The binder covers a patch of helix, loop and strand on an HMA domain-containing protein from Microbacterium. It is a nanobody, with binding loops CDR1, CDR2 and CDR3, numbered sequentially along its chain.

Target sequence: MGARGAVGTRTRRIMTQDLADIQLLRIDGMTCSHCEHSVTEALVALPEIAAVTADAAAGTARIEAVGALDLDRIDAAVTEAGYRLVR

Starting binder: DVQLVESGGGLVQPGGSLRLSCAASGRTSSIYTMGWFRQAPGKAREFVVAIRSRPGTDDAVSLEGRFTISRDNAKNTVYLQINSLRPEDTAVYYCASSKTYGRYLPPRENYYDYWGQGTLVTVSS

A model of the two together, with the target as the first chain:
Amino acid sequence: MGARGAVGTRTRRIMTQDLADIQLLRIDGMTCSHCEHSVTEALVALPEIAAVTADAAAGTARIEAVGALDLDRIDAAVTEAGYRLVR
Amino acid sequence: DVQLVESGGGLVQPGGSLRLSCAASGRTSSIYTMGWFRQAPGKAREFVVAIRSRPGTDDAVSLEGRFTISRDNAKNTVYLQINSLRPEDTAVYYCASSKTYGRYLPPRENYYDYWGQGTLVTVSS
Repeated sequence: MGARGAVGTRTRRIMTQDLADIQLLRIDGMTCSHCEHSVTEALVALPEIAAVTADAAAGTARIEAVGALDLDRIDAAVTEAGYRLVR
Repeated sequence: DVQLVESGGGLVQPGGSLRLSCAASGRTSSIYTMGWFRQAPGKAREFVVAIRSRPGTDDAVSLEGRFTISRDNAKNTVYLQINSLRPEDTAVYYCASSKTYGRYLPPRENYYDYWGQGTLVTVSS
């Protein structure tokens, strides 16, 4: 039943959801409400990451991946955003 | 720490239209997705429509073309327009939102972190 309505132009009700692999990242430096947004944008820019949930209170970012994760690429993205990945 | 308040439900006749509103308040800065689910008596809750609440890829996914969603970012509010109403559209409609930013908008309930109390839509026969 993945019907698409009057809004929305993309269809794929089942493809990427079935491939997601969930991982939890620990990230230091998220101290304000806007930090979650910055971390989210940095991570979702990586093509292998399908979804991001950042939680500043917990100091974590939960990611859903559609392929192999590269911790060096993730580290670089988090660092450029101004935060620190805990490895 | 996010509150969602639905409004606009009521009694309508078949063939009519209705617009539901969902206003978000509280820590809305991390909300990326807002959408609507519905639950008819005796049935499982089902996905209706969702849209990204923040600028980015402006995608929406809906159950069918009679349902459209729009947003007003200044008011942190999304609207569900239901056209060509039918008796089977009778249900409690729930607003839901998510801190998860996804490349796709999955129609699964566990994608959504915050839920409103629901607003009843009754389509009389």

The patch runs from the target's helical E36, H37, T40 and V44, through a loop holding L46, P47 and I49, into the strand from A50 to T53. All structures, and all verdicts on whether binding rises, falls or holds, come from calculation rather than measurement. Each round makes swaps in the best design so far and is compared with it.

## Round 1

Q: What does T100S+R103L+P106E, all in CDR3, do to the starting design?

A: Computed binding goes down sharply, and the variant cannot be placed reliably. Originally, T100 hydrogen-bonds to target T53, R103 hydrogen-bonds to the backbone of target V44, L46 and I49, and P106 has no lasting partner. Leucine's side chain cannot donate hydrogen bonds, making R103L a plausible but unisolated cause.

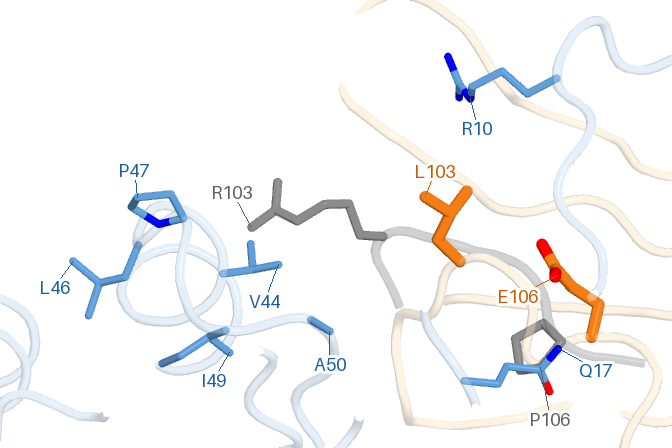
R103L and P106E are overlaid on the earlier pose near target V44, L46, I49 and R10, with old side chains gray, new ones orange and target residues blue. Each close-up shows one of several predicted models, with close polar atoms joined by dashes; a bond that most other predictions lack is treated as absent in the text.

## Round 2

Q: How does K99Y+Y101H fare in CDR3?

A: The calculation strongly disfavors it and finds no dependable pose. K99 forms a salt bridge with target E36, while Y101 rests against target T40 and V44 and pairs backbones with V52. Tyrosine lacks lysine's charge and histidine offers less nonpolar surface, so either swap could be responsible.

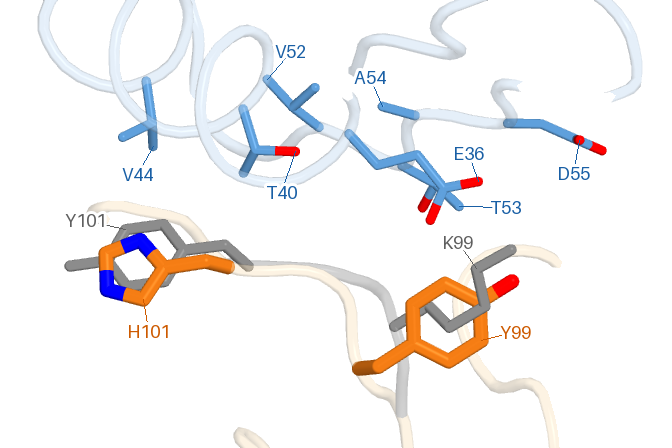
K99Y and Y101H are shown with target E36, T40, V44 and V52.

## Round 3

Q: What follows from Y32H+D59Q+R108D, one swap in each loop?

A: Predicted binding is weaker, with the placement uncertain. Y32 lies against target H37 and T40, hydrogen-bonding to H37; D59 forms a salt bridge with target R10; R108 only grazes target Q17. The shorter histidine or the uncharged glutamine may forfeit a useful contact.

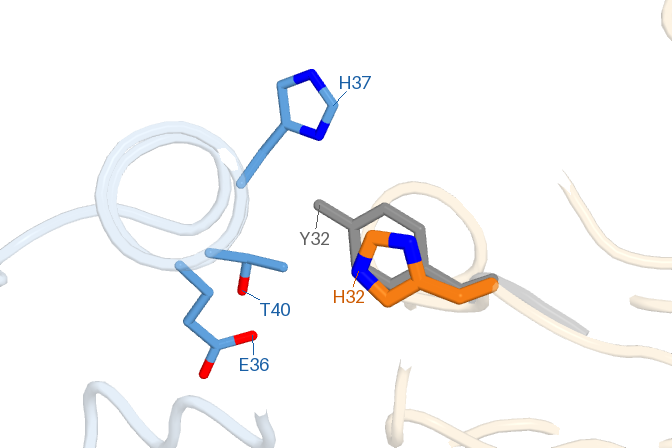
Y32H is overlaid on the earlier pose beside target E36, H37 and T40.

## Round 4

Q: What about R54K+D59Y+P106H, in CDR2 and CDR3?

A: The predicted effect is negative, again without a trustworthy pose. R54 only brushes target H37, and P106 holds nothing steadily. As in round 3, D59 loses the charge that pairs with target R10, a possible common cause that neither round isolates.

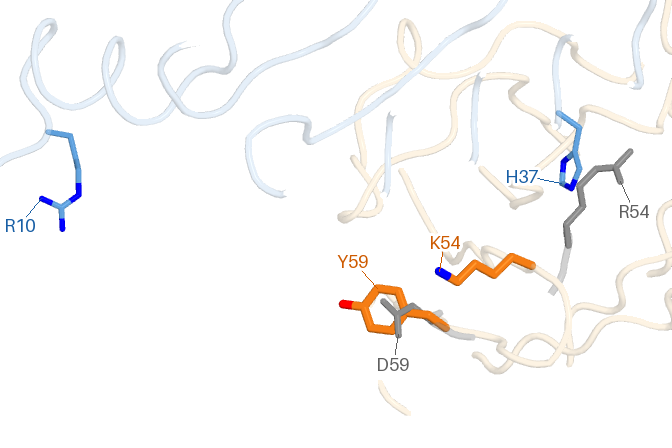
R54K and D59Y are shown with target H37 and R10.

## Round 5

Q: How does CDR3 respond to K99I+R103V+R108L?

A: Computed binding falls a long way, and no reliable pose emerges. Three positive side chains become hydrocarbons, unable to form K99's salt bridge to target E36 or R103's hydrogen bonds to the target loop. Those losses seem likelier causes than R108's faint touch on target Q17.

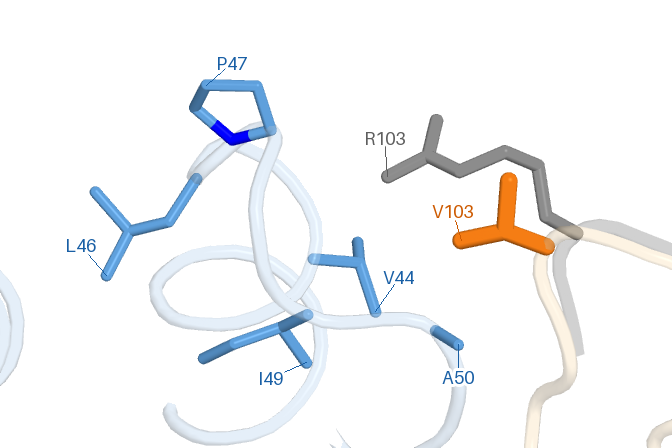
R103V is shown with target V44, L46, P47, I49 and A50.

## Round 6

Q: What does G102Y do alone in CDR3?

A: Predicted binding is stronger, and the swap is carried forward. Glycine scarcely reaches target A50 and A51, whereas tyrosine lies against A51, probably covering exposed nonpolar surface. The binder shifts: R103 gains contact with target P47, and K99 trades its salt bridge to target E36 for contact with T53. That bridge is evidently dispensable here.

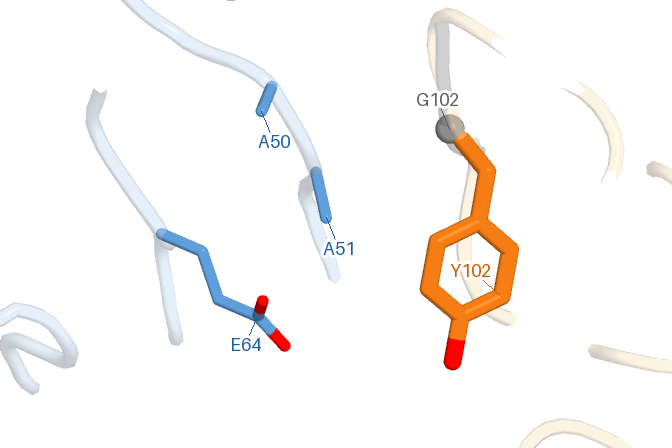
G102Y is shown with target A50, A51 and E64.

## Round 7

Q: What comes of S29R+R108F, in CDR1 and CDR3?

A: Computed binding is essentially unchanged, and the swaps are not kept. The pose moves, and S29's hydrogen bond to target S33 gives way to arginine's glancing contact with S33 and H34. Neither side chain at 108 engages the target steadily. The serine's bond appears to matter little.

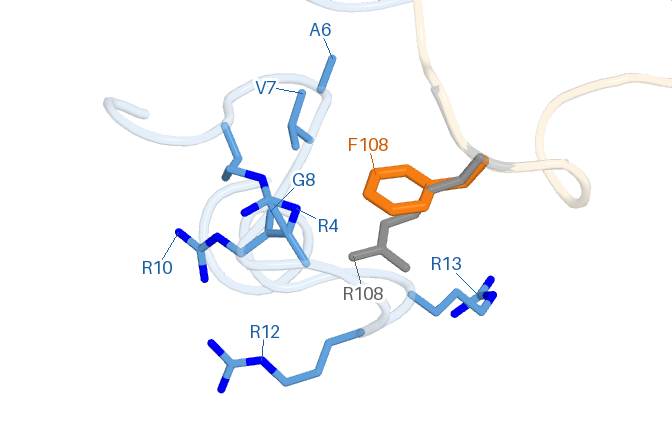
R108F is shown near target R10, R12 and R13, with the old binder overlaid on the new pose.

## Round 8

Q: How is R108D+Y111D, in CDR3, judged?

A: The calculation favors it, and both swaps join the best design so far. The pose shifts, but contacts do not explain the gain: Y111 only skims target M1, and neither aspartate finds a lasting partner. Added negative charge might suit the target's arginine-rich N-terminal stretch at a distance.

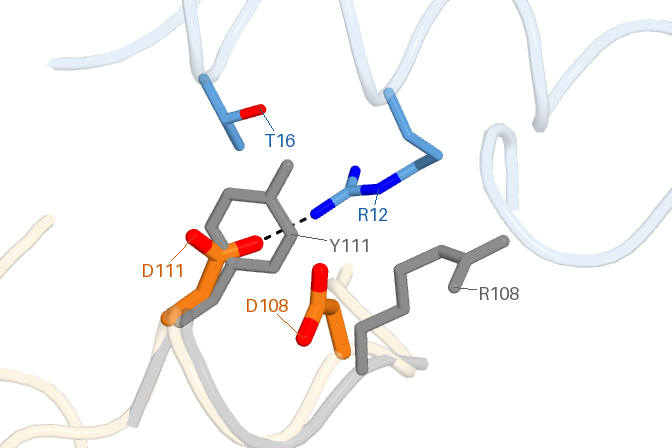
R108D and Y111D are shown near target R12 and T16, with the old binder overlaid on the new pose.

## Round 9

Q: What is the effect of N110D in CDR3?

A: The predicted effect is neutral, so the swap is set aside. Asparagine has no stable contact, and aspartate just brushes target R4 and R10. The binder moves and S29 gains a hydrogen bond to target H37 involving backbone, without evident benefit.

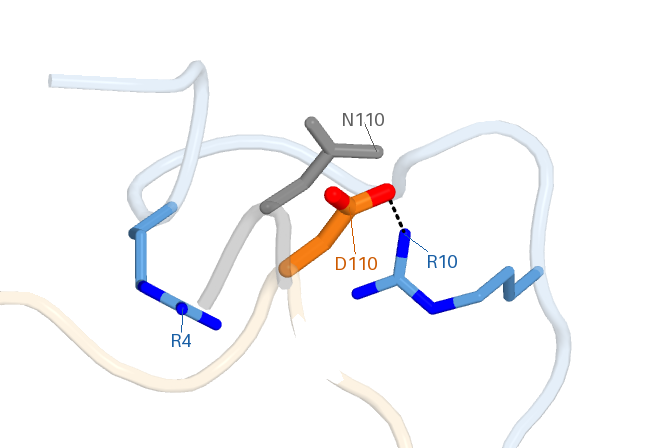
N110D is shown with target R4 and R10.

## Round 10

Q: Where does S30W+T100I, in CDR1 and CDR3, lead?

A: Predicted binding is much weaker, and the pose becomes unreliable. Beforehand, S30 lightly touches target E36, while T100 sits against target A51 and hydrogen-bonds to T53. Isoleucine lacks the hydroxyl and tryptophan may crowd the helix, but their effects cannot be separated.

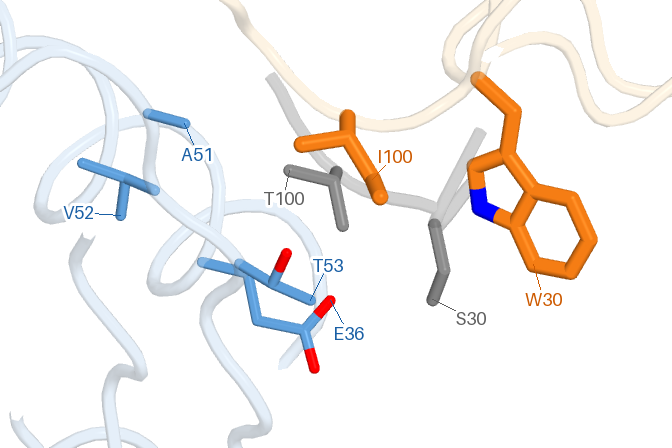
S30W and T100I are shown with target E36, A51, V52 and T53.

## Round 11

Q: What happens with Y102M in CDR3?

A: Computed binding goes down, so tyrosine stays. Its ring rests on target A51, whereas methionine, in a shifted pose, only grazes target R13, A50 and A51. Together with the glycine comparison, this suggests that a broad, flat side chain covers the strand better than a flexible or absent one.

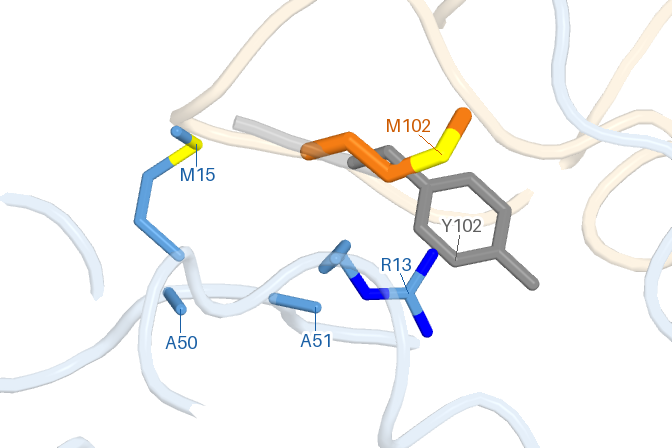
Y102M is shown with target R13, A50 and A51.

## Round 12

Q: How does R103F+P106W+D111H fare in CDR3?

A: It is heavily disfavored by the calculation, which cannot settle on a pose. P106 and D111 have no steady partners, but R103 contacts target P47 and A50 and hydrogen-bonds to the loop backbone. Phenylalanine supplies bulk without side-chain donors, a likely cost, though the other swaps may contribute.

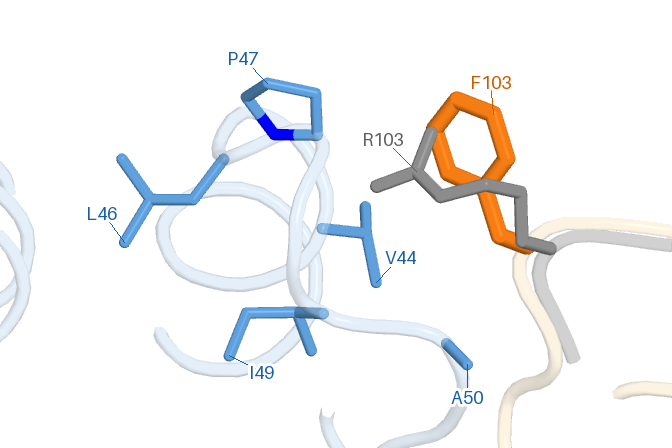
R103F is overlaid on the earlier pose beside target V44, L46, P47, I49 and A50.

## Round 13

Q: What does the CDR3 swap R103V do by itself?

A: The predicted effect is negative. Valine keeps the contact and backbone pairing with target A50, but loses the hydrogen bonds to V44, L46 and I49 and the contact with P47. The binder shifts, and a new hydrogen bond from Y32 to target T40 does not compensate. Arginine's reach and donors probably suit the loop's backbone carbonyls, consistent with rounds 1, 5 and 12.

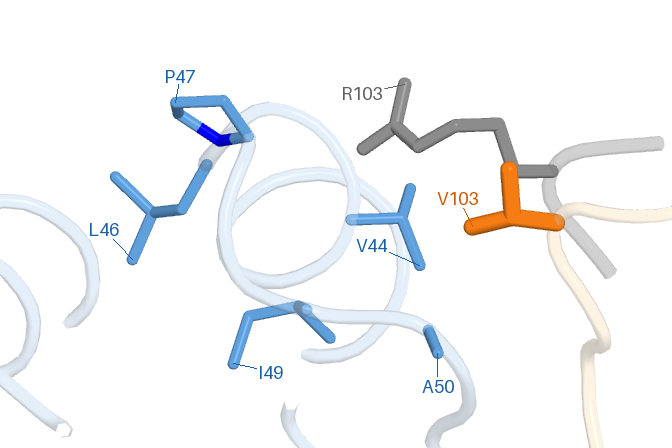
R103V is shown with target V44, L46, P47, I49 and A50.

## Round 14

Q: What results from R54T+Y102K+L105Y, in CDR2 and CDR3?

A: Computed binding drops steeply. R54 by now forms a salt bridge with target E41, which threonine loses. Lysine at 102 merely skims target A50, A51 and E64, and position 105 stays unengaged. As the pose shifts, Y101 also leaves target T40, so several losses may add up.

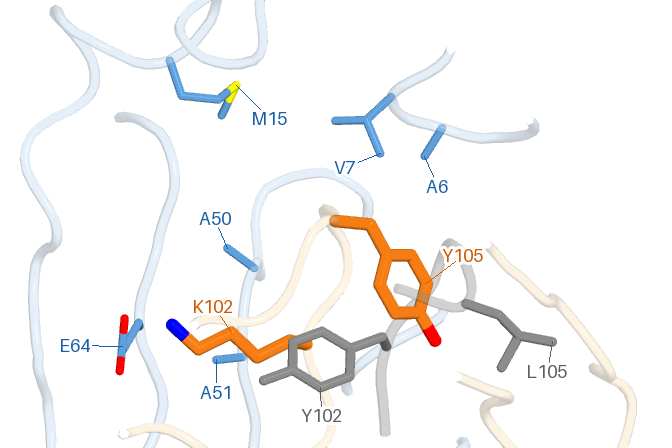
Y102K and L105Y are shown with target M15, A50, A51 and E64.

## Round 15

Q: How does the design take S53I+P107V+N110D, in CDR2 and CDR3?

A: Computed binding goes up, and all three swaps are kept. None of these positions holds the target steadily before or after, so contacts leave the gain unexplained. N110D alone was neutral, which hints at a role for the other swaps or the combination, perhaps through loop shape, since the pose shifts.

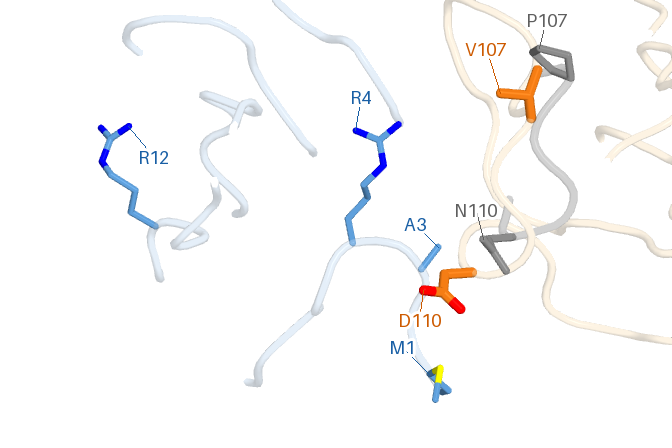
P107V and N110D are shown near target M1, A3, R4 and R12.

## Round 16

Q: What is the outcome of D111N in CDR3?

A: Predicted binding holds about level, and aspartate is retained. The pose moves, but neither side chain has a lasting target contact. Negative charge at this particular position seems unnecessary in this design.

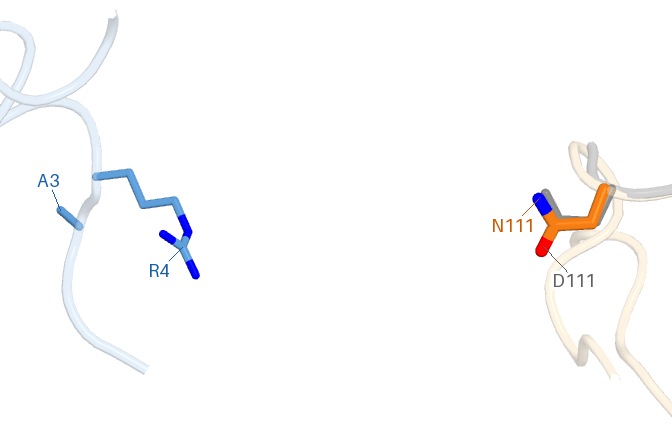
D111N is shown near target A3 and R4.

## Round 17

Q: What does Y32Q+Y101V, in CDR1 and CDR3, bring?

A: The predicted effect is strongly negative, with no credible pose. Y32 covers target H37 and T40, and Y101 covers target T40 and V44. Glutamine and valine probably cannot replace those rings against the helix. This agrees with rounds 2 and 3, although neither tyrosine is ever changed alone.

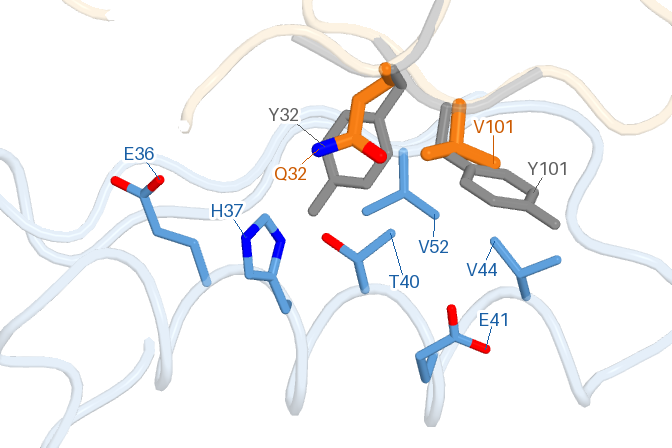
Y32Q and Y101V are overlaid on the earlier pose beside target H37, T40, V44 and V52.

## The design and its target

The best design overall comes from round 15 and carries S53I+G102Y+P107V+R108D+N110D+Y111D. Its predicted binding is far stronger than the starting design's, with moderate confidence in the modelled interface.

Final binder: DVQLVESGGGLVQPGGSLRLSCAASGRTSSIYTMGWFRQAPGKAREFVVAIRIRPGTDDAVSLEGRFTISRDNAKNTVYLQINSLRPEDTAVYYCASSKTYYRYLPVDEDDYDYWGQGTLVTVSS

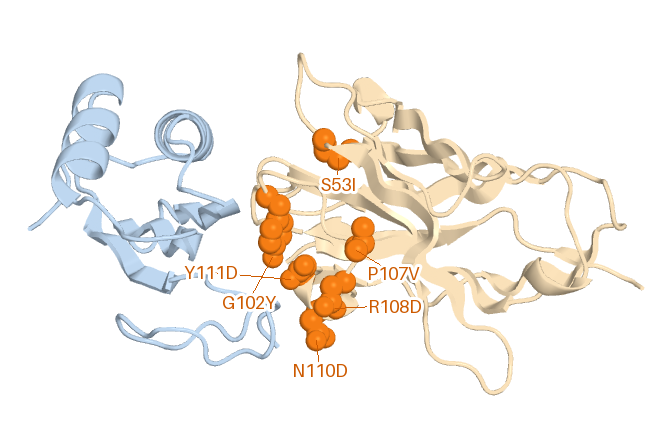
The final complex shows the target in pale blue, the binder in pale orange and the side chains changed from the start as orange spheres.

The predictions most clearly favor two binder residues, both tested by single swaps: arginine at 103, hydrogen-bonding to the backbone of target V44, L46 and I49, and tyrosine at 102, covering target A51. With less direct evidence, they favor tyrosines at 32 and 101 against the helix, threonine at 100 bonding to target T53, and arginine at 54 opposite target E41. Binder R27 and S30 also engage target E36 in the final model, while the backbones of 101 and 103 pair with the target strand.

The calculations argue against hydrophobic replacements at 103, glycine or flexible chains at 102, and combinations that remove the helix-facing tyrosines. Binder positions 108, 110 and 111 accept varied side chains, including aspartate, without holding the target directly.